Side-chain recognition between a nanobody and a FeoA-like domain

The target is the ferrous iron transporter FeoA-like domain-containing protein from Clostridium.

Target sequence: MTIYNMKVGQTGTVRDIIGDPRLAKRLKALGCVKGTQVKIKLVAPLGDPILISFRGFDLAIRKNDAKNIYLNV

Starting nanobody, numbered sequentially along the chain: QVQLQESGGGLVQAGGSLRLSCAASGRTSDIVMIAWFRQTPGKEREFVAAITWSGDEPLYADSVKGRLTISRGNAKNTVSLQMNVLKPDDTAVYYCAALIFVSGVPSLYWGQGTQVTVSS

Here is the predicted structure of the unmutated complex.
């Protein structure tokens, strides 16, 4: 299940980040790696951007990036 | 850059009402959405309500549906949060946040927060 397919309030743990190595590198720099727990805080209309939190950090991501982040729910 | 300033917090008795305001300045044309979050000590910030910058589409957390109303304020570049039938559990610091796109990059800007205290 990708972050894009999740609803506000759902949580999951990062399984894999695919397709864009720049996205994986950016998330790793912020402490979001395989095994990190992520919560969906807000989804803007049309699904973009999406606000997520992990380890007390809040991050807005684009819907295209959310489609590349796979979680175990 | 966008700057946000919250106002309208304070002390109120249970069952009472407060109206919070969030004033945005700077590059306000880049704003997609204004949101309100709240935080109690030792907990994560909790989503409360959001509205598109156009004012068309309010969103609410399930925990506040029916008691809170978000709208564009009367003053330019403001968003209001009307809070009715307040409960002690609503006690928190309330933050407004602006979700913006700059050259396709999403960013999140936070205000300083305003304390809301609901006494029994």
């Amino acid at each position: 299940m990708t972050i894009y397919n999740m609803k506000v309030g759902q949580t999951g743990t990062v399984r894999d980040i695919i397709g864009d190595p720049r996205l994986a590198k950016r998330l790793k720099a912020l402490g979001c790696v395989k095994g990190t727990q992520v919560k969906i805080k807000l989804v803007a209309p049309l699904g973009d951007p999406i606000l997520i939190s992990f380890r007390g950090f809040d991050l807005a991501i684009r819907k295209n990036d959310a489609k590349n982040i796979y979680l175990n729910v | 850059q966008v700057q946000l300033q919250e106002s309208g917090g304070g002390l109120v008795q249970a069952g009472g009402s407060l109206r919070l305001s969030c004033a945005a300045s700077g590059r306000t044309s880049d704003i997609v959405m204004i949101a309100w979050f709240r935080q109690t000590p030792g907990k994560e910030r909790e989503f409360v309500a959001a509205i598109t910058w156009s004012g068309d589409e309010p969103l609410y957390a399930d925990s506040v549906k029916g008691r809170l109303t978000i709208s564009r304020g009367n003053a330019k570049n403001t968003v209001s949060l009307q809070m009715n039938v307040l409960k002690p559990d609503d006690t928190a610091v309330y933050y407004c946040a602006a979700l913006i796109f700059v050259s396709g990059v999403p960013s999140l800007y936070w205000g300083q927060g305003t304390q809301v205290t609901v006494s029994s």

All structures and changes in binding described here are computed predictions, and none has been checked by experiment.

The first variant is V32E+V105S+L108V, with the starting nanobody as the reference. Binder Val32 in CDR1 and Val105 in CDR3 have no persistent partners, while Leu108 in CDR3 rests against target Leu51 and Asp58. The variant is less likely to bind, by the model. It cannot be placed reliably on the target, so its contacts are unknown and no one substitution can be blamed. The reference stands.

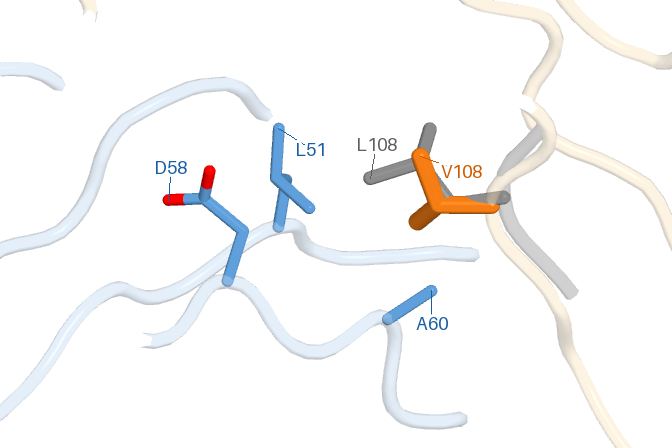
L108V beside target Leu51, Asp58 and Ala60, with the old side chain in gray, the new one in orange and target residues in blue. Only one of the repeated predictions is pictured each time, with dashes for its possible hydrogen bonds; some don't hold up in repeat predictions, and the text doesn't count them.

A35E replaces a small CDR1 residue that just grazes target Leu42. Predicted affinity falls, and the substitution is dropped. No dependable binding geometry emerges, but a longer, charged side chain probably finds neither room nor a polar partner beside the leucine.

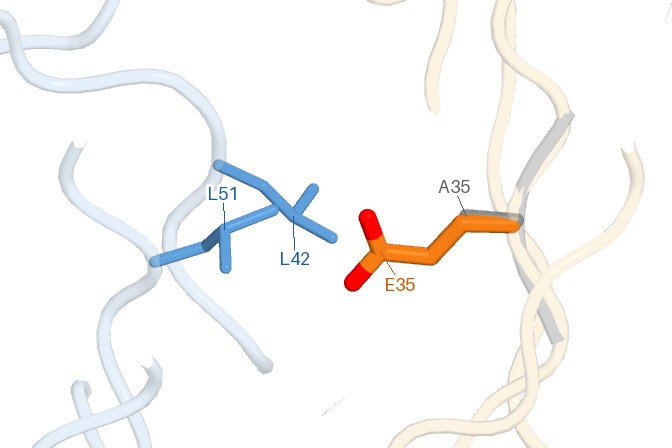
A35E near target Leu42 and Leu51, with the variant laid onto the earlier design's pose.

In CDR3, G104E adds a side chain to a glycine whose backbone hydrogen-bonds to target Arg62. Predicted binding is essentially unchanged, and the reference keeps glycine. Glu104 preserves the hydrogen bond but forms no salt bridge, so placing an acid near this arginine seems insufficient by itself.

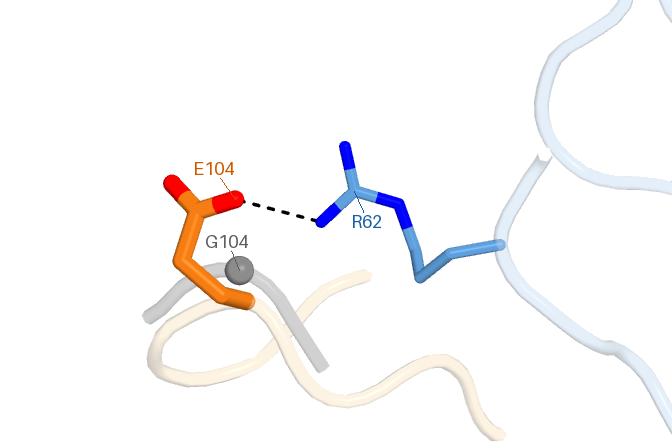
G104E with target Arg62.

G104T+P106A+L108V alters the same loop more widely. Besides the Gly104 hydrogen bond to target Arg62, it involves Pro106, which lies against target Ala60, Ile61 and Arg62, and Leu108, which meets target Leu51 and Asp58. Predicted affinity rises sharply, and this variant becomes the reference. Thr104 only brushes Arg62, Ala106 keeps the proline's partners, and Val108 retains Leu51 alone. Elsewhere, binder Phe37 gains contact with target Lys41, and binder Leu99 with target Leu42. Smaller side chains at 106 and 108 may let the nanobody settle closer to the target's strands, although the individual contributions cannot be separated.

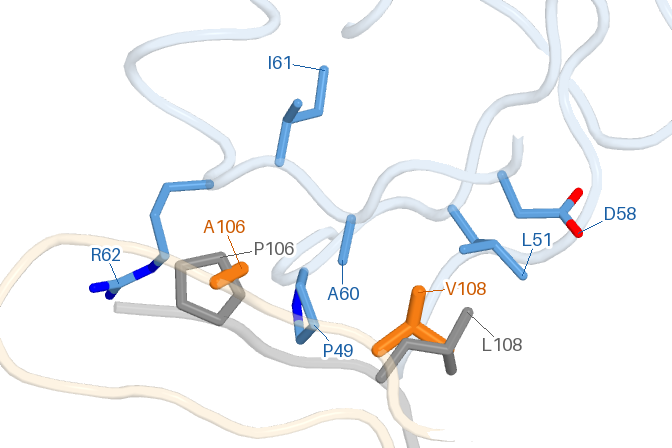
P106A and L108V with target Pro49, Leu51, Asp58, Ala60, Ile61 and Arg62.

A35S+E57D+V105I touches every CDR. Binder Ala35 is at the edge of target Leu42, Glu57 leans on target Pro45, and Val105 lightly meets target Arg26 and Arg62. The combination is predicted to weaken binding greatly and is discarded. Its placement is too uncertain to show which of these chemically modest changes matters.

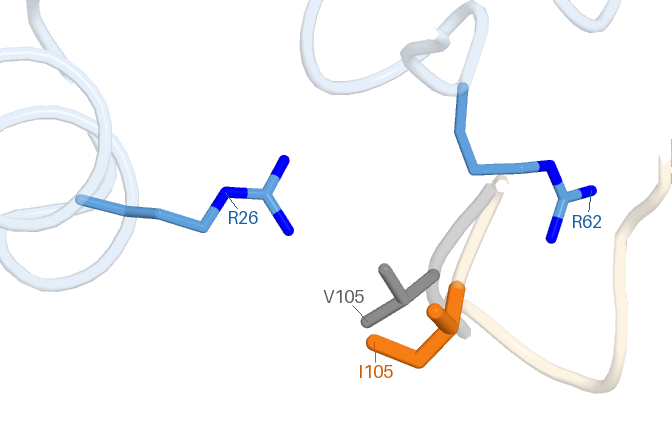
V105I near target Arg26 and Arg62.

T52N changes a CDR2 threonine that sits against target Pro45. This variant is predicted to bind more weakly, so threonine stays. Asn52 hardly reaches the proline, whose nonpolar ring probably suits a branched, methyl-bearing side chain better than an amide.

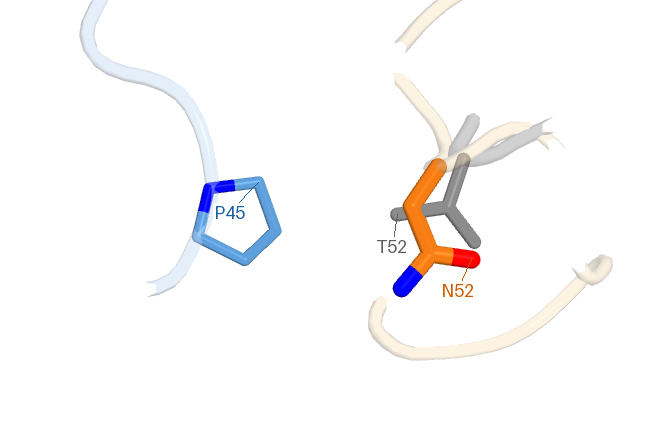
T52N with target Pro45.

F101T removes an aromatic ring from CDR3, where it contacts target Asp48, Pro49 and Arg62. The substitution is computed to be favorable and joins the reference. Thr101 gives up Asp48 while keeping Pro49 and Arg62. A compact, partly polar residue may fit this charged neighborhood better than a large hydrophobic ring, even though it touches less of the target.

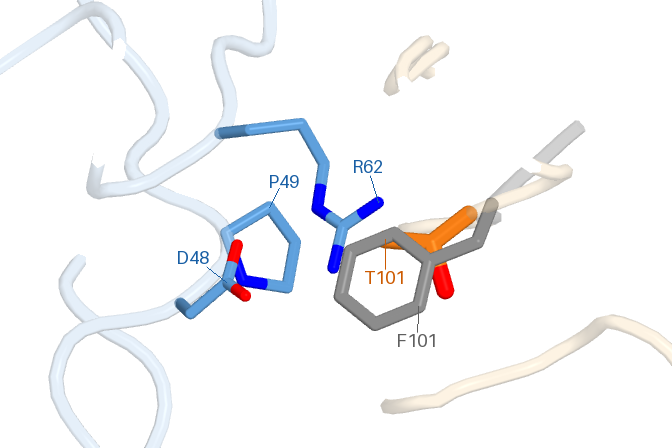
F101T with target Asp48, Pro49 and Arg62.

G55S affects a CDR2 glycine with no lasting target contact. Predicted affinity stays about level, and the change is not kept. Ser55 also finds no partner. Binder Glu57 loses its contact with target Pro45, which suggests that this contact contributes little.

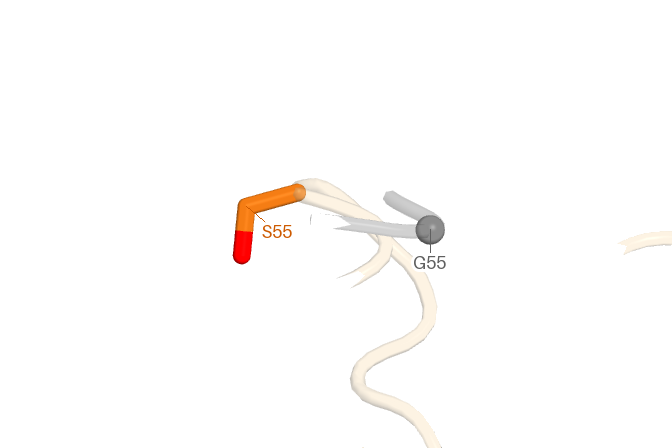
G55S, with the old binder laid onto the new pose and no target residue close enough to be drawn.

T101D puts an acid in place of the binder threonine that meets target Pro49 and Arg62. Predicted affinity falls steeply, and Thr101 is retained. The model finds no trustworthy arrangement for the complex. Although Arg62 offers an opposite charge, target Asp48 is also nearby, and repulsion from it or the cost of stripping water from a carboxylate could explain the loss.

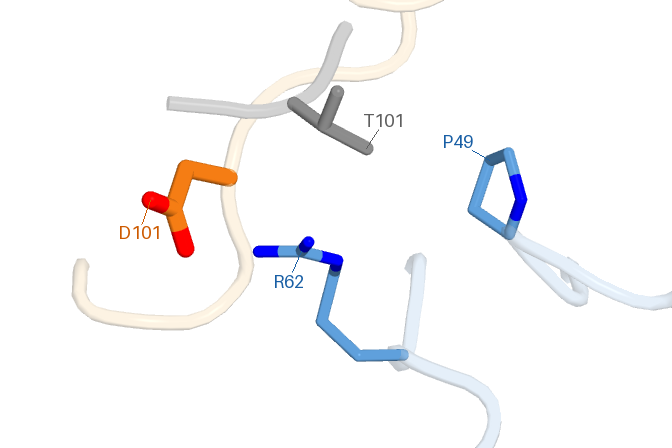
T101D beside target Pro49 and Arg62.

In A35S+E57Q+T101G, the binder residues replaced are Ala35, close to target Leu42; Glu57, against target Pro45; and Thr101, against target Pro49 and Arg62. By the model, this variant is much less likely to bind, and it is set aside. Its position on the target is unresolved. Glycine removes the side chain that meets Pro49, but A35S also appears in an earlier variant with a large predicted loss, so the cause remains open.

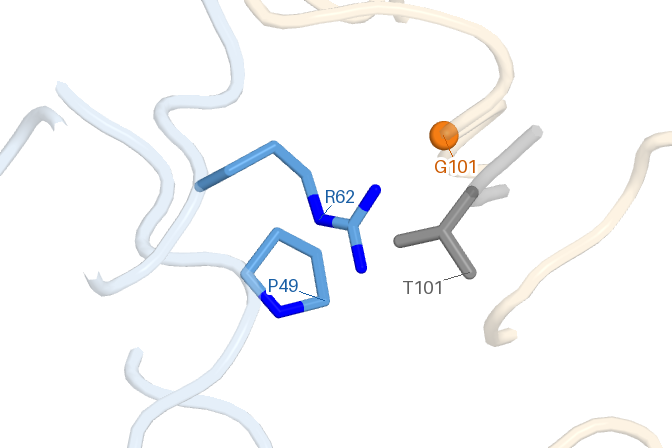
T101G beside target Pro49 and Arg62.

T52I+E57L+S103P replaces binder Thr52 and Glu57, both in contact with target Pro45, and Ser103 of CDR3, whose backbone hydrogen-bonds to target Arg62. The variant is predicted to bind far more weakly, leaving the reference in place. Ile52 still meets Pro45, but Leu57 does not, and binder Met33 loses it too. Pro103 keeps the backbone bond to Arg62, and binder Val102 adds another. Extra hydrophobic bulk may disturb the fit around Pro45, or proline may strain CDR3; the contacts do not decide between these readings.

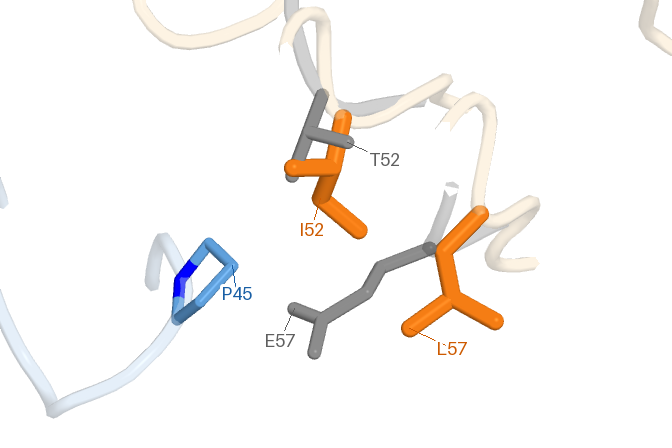
T52I and E57L with target Pro45.

V105S, now made alone, changes a binder valine that only skims target Arg62. It is predicted to strengthen binding and is carried into the reference. Ser105 makes the same marginal contact, so the contacts do not explain the gain, though a largely exposed position may prefer a small polar group. Its presence in the first variant shows how a combination can hide a substitution that is useful in another setting.

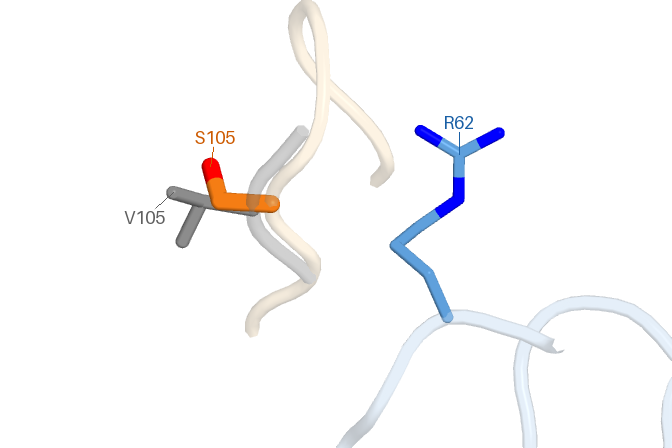
V105S with target Arg62.

L99I+S103T+S105T introduces beta-branched residues along CDR3. Binder Leu99 nestles against target Leu42, Pro49 and Leu51, Ser103 bonds through its backbone to target Arg62, and Ser105 grazes that arginine. The set is computed to be strongly unfavorable and is not adopted. Each new residue keeps its predecessor's partners, leaving the result unexplained by contacts. Branching close to the backbone may restrict the shapes the loop can take.

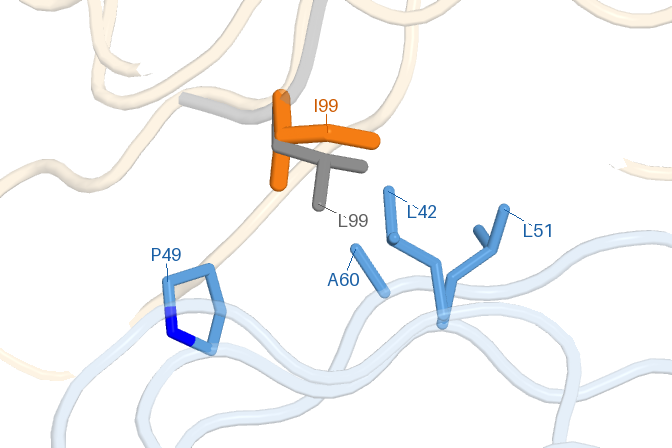
L99I with target Leu42, Pro49, Leu51 and Ala60.

A106D replaces the binder alanine that fits against target Ala60, Ile61 and Arg62. Predicted affinity drops markedly, so alanine remains. Asp106 has no stable partner, and neighboring Ser107 instead lies against Ala60 and hydrogen-bonds to its backbone. Binder Leu99 loses target Leu42 and Leu51, and the salt bridge from binder Arg45 to target Asp58 disappears. This snug site apparently excludes a carboxylate, displacing the loop and contacts well beyond it.

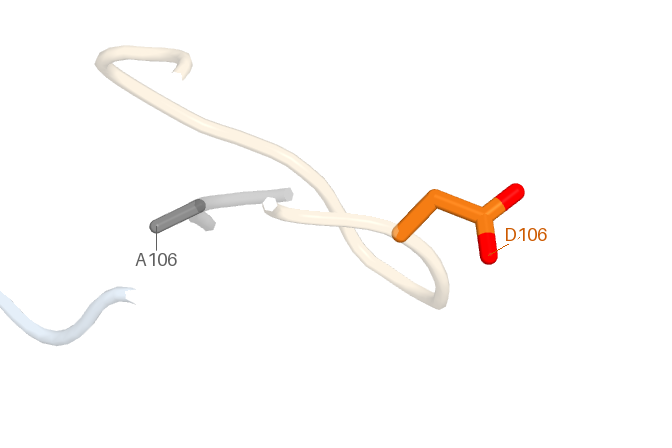
A106D, with the old binder laid onto the new pose and no target residue near enough to be drawn.

L99F enlarges the binder residue that meets target Leu42, Pro49 and Leu51. The variant is predicted to bind more weakly, and Leu99 is kept. Phe99 holds those partners and reaches target Ala60, as does binder Val108. However, binder Met33 loses target Pro45 and binder Phe37 loses target Lys41. The ring may act as a wedge, gaining local contact at the expense of the wider fit.

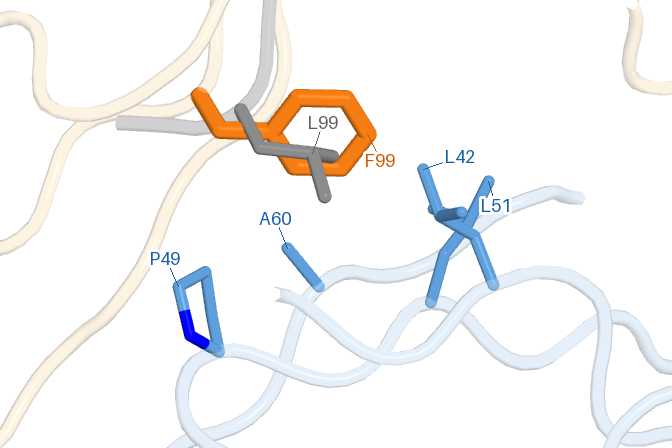
L99F with target Leu42, Pro49, Leu51 and Ala60.

T101L+A106G+S107N changes binder Thr101, beside target Pro49 and Arg62; Ala106, against target Ala60, Ile61 and Arg62; and Ser107, at the fringe of Ala60. The model predicts much weaker binding, and the reference is unchanged. Leu101 adds contact with Ala60, Gly106 trades the alanine's packing for a backbone hydrogen bond with Ala60, and Asn107 has no consistent partner. Binder Met33 loses target Leu42 and Pro45, and binder Ala50 also loses Leu42. The altered loop probably shifts the nanobody away from this nonpolar patch, though no single substitution is isolated.

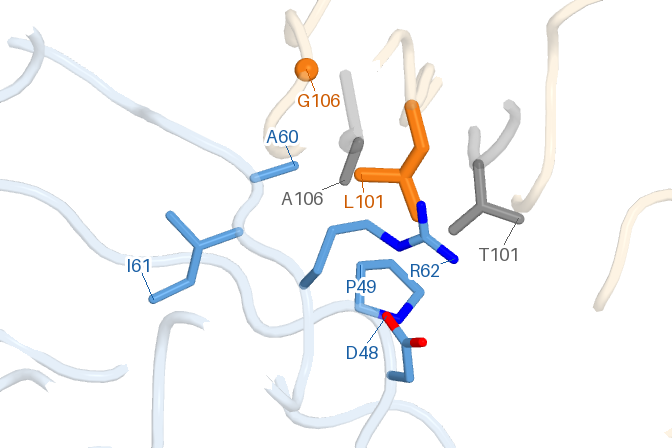
T101L and A106G with target Asp48, Pro49, Ala60, Ile61 and Arg62.

The best design overall carries F101T+G104T+V105S+P106A+L108V, all in CDR3. It is predicted to bind far more tightly than the starting nanobody, and its interface is modelled with confidence.

Final sequence: QVQLQESGGGLVQAGGSLRLSCAASGRTSDIVMIAWFRQTPGKEREFVAAITWSGDEPLYADSVKGRLTISRGNAKNTVSLQMNVLKPDDTAVYYCAALITVSTSASVYWGQGTQVTVSS

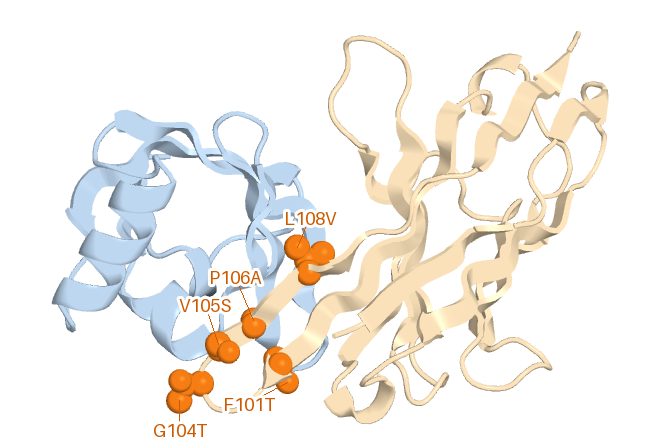
The whole final complex, with the target in pale blue, the binder in pale orange and side chains that differ from the start as orange spheres.

The predictions favor a binder that covers the target's nonpolar Leu42, Pro45, Pro49 and Leu51 with closely fitting side chains. Binder Met33, Phe47 and Ala50 cover Leu42, Phe37 and Val108 meet Leu51, and Val32 meets Pro49. Leucine at binder 99 spans Leu42, Pro49 and Leu51, while threonine at 52 joins Met33 against Pro45. The framework supplies the charge pairs, binder Glu44 with target Lys39 and Lys41 and binder Arg45 with target Asp58, although these positions are never varied.

Around target Arg62, the predictions favor compact, uncharged CDR3 residues: threonine at 101, a backbone hydrogen bond from 103, serine at 105 and alanine at 106, which also fits against target Ala60 and Ile61. They argue against acids at binder 35, 101 and 106, asparagine at 52 and phenylalanine at 99 or 101. Added local contacts are not expected to help when they cost the binder its fit across the target's nonpolar surface.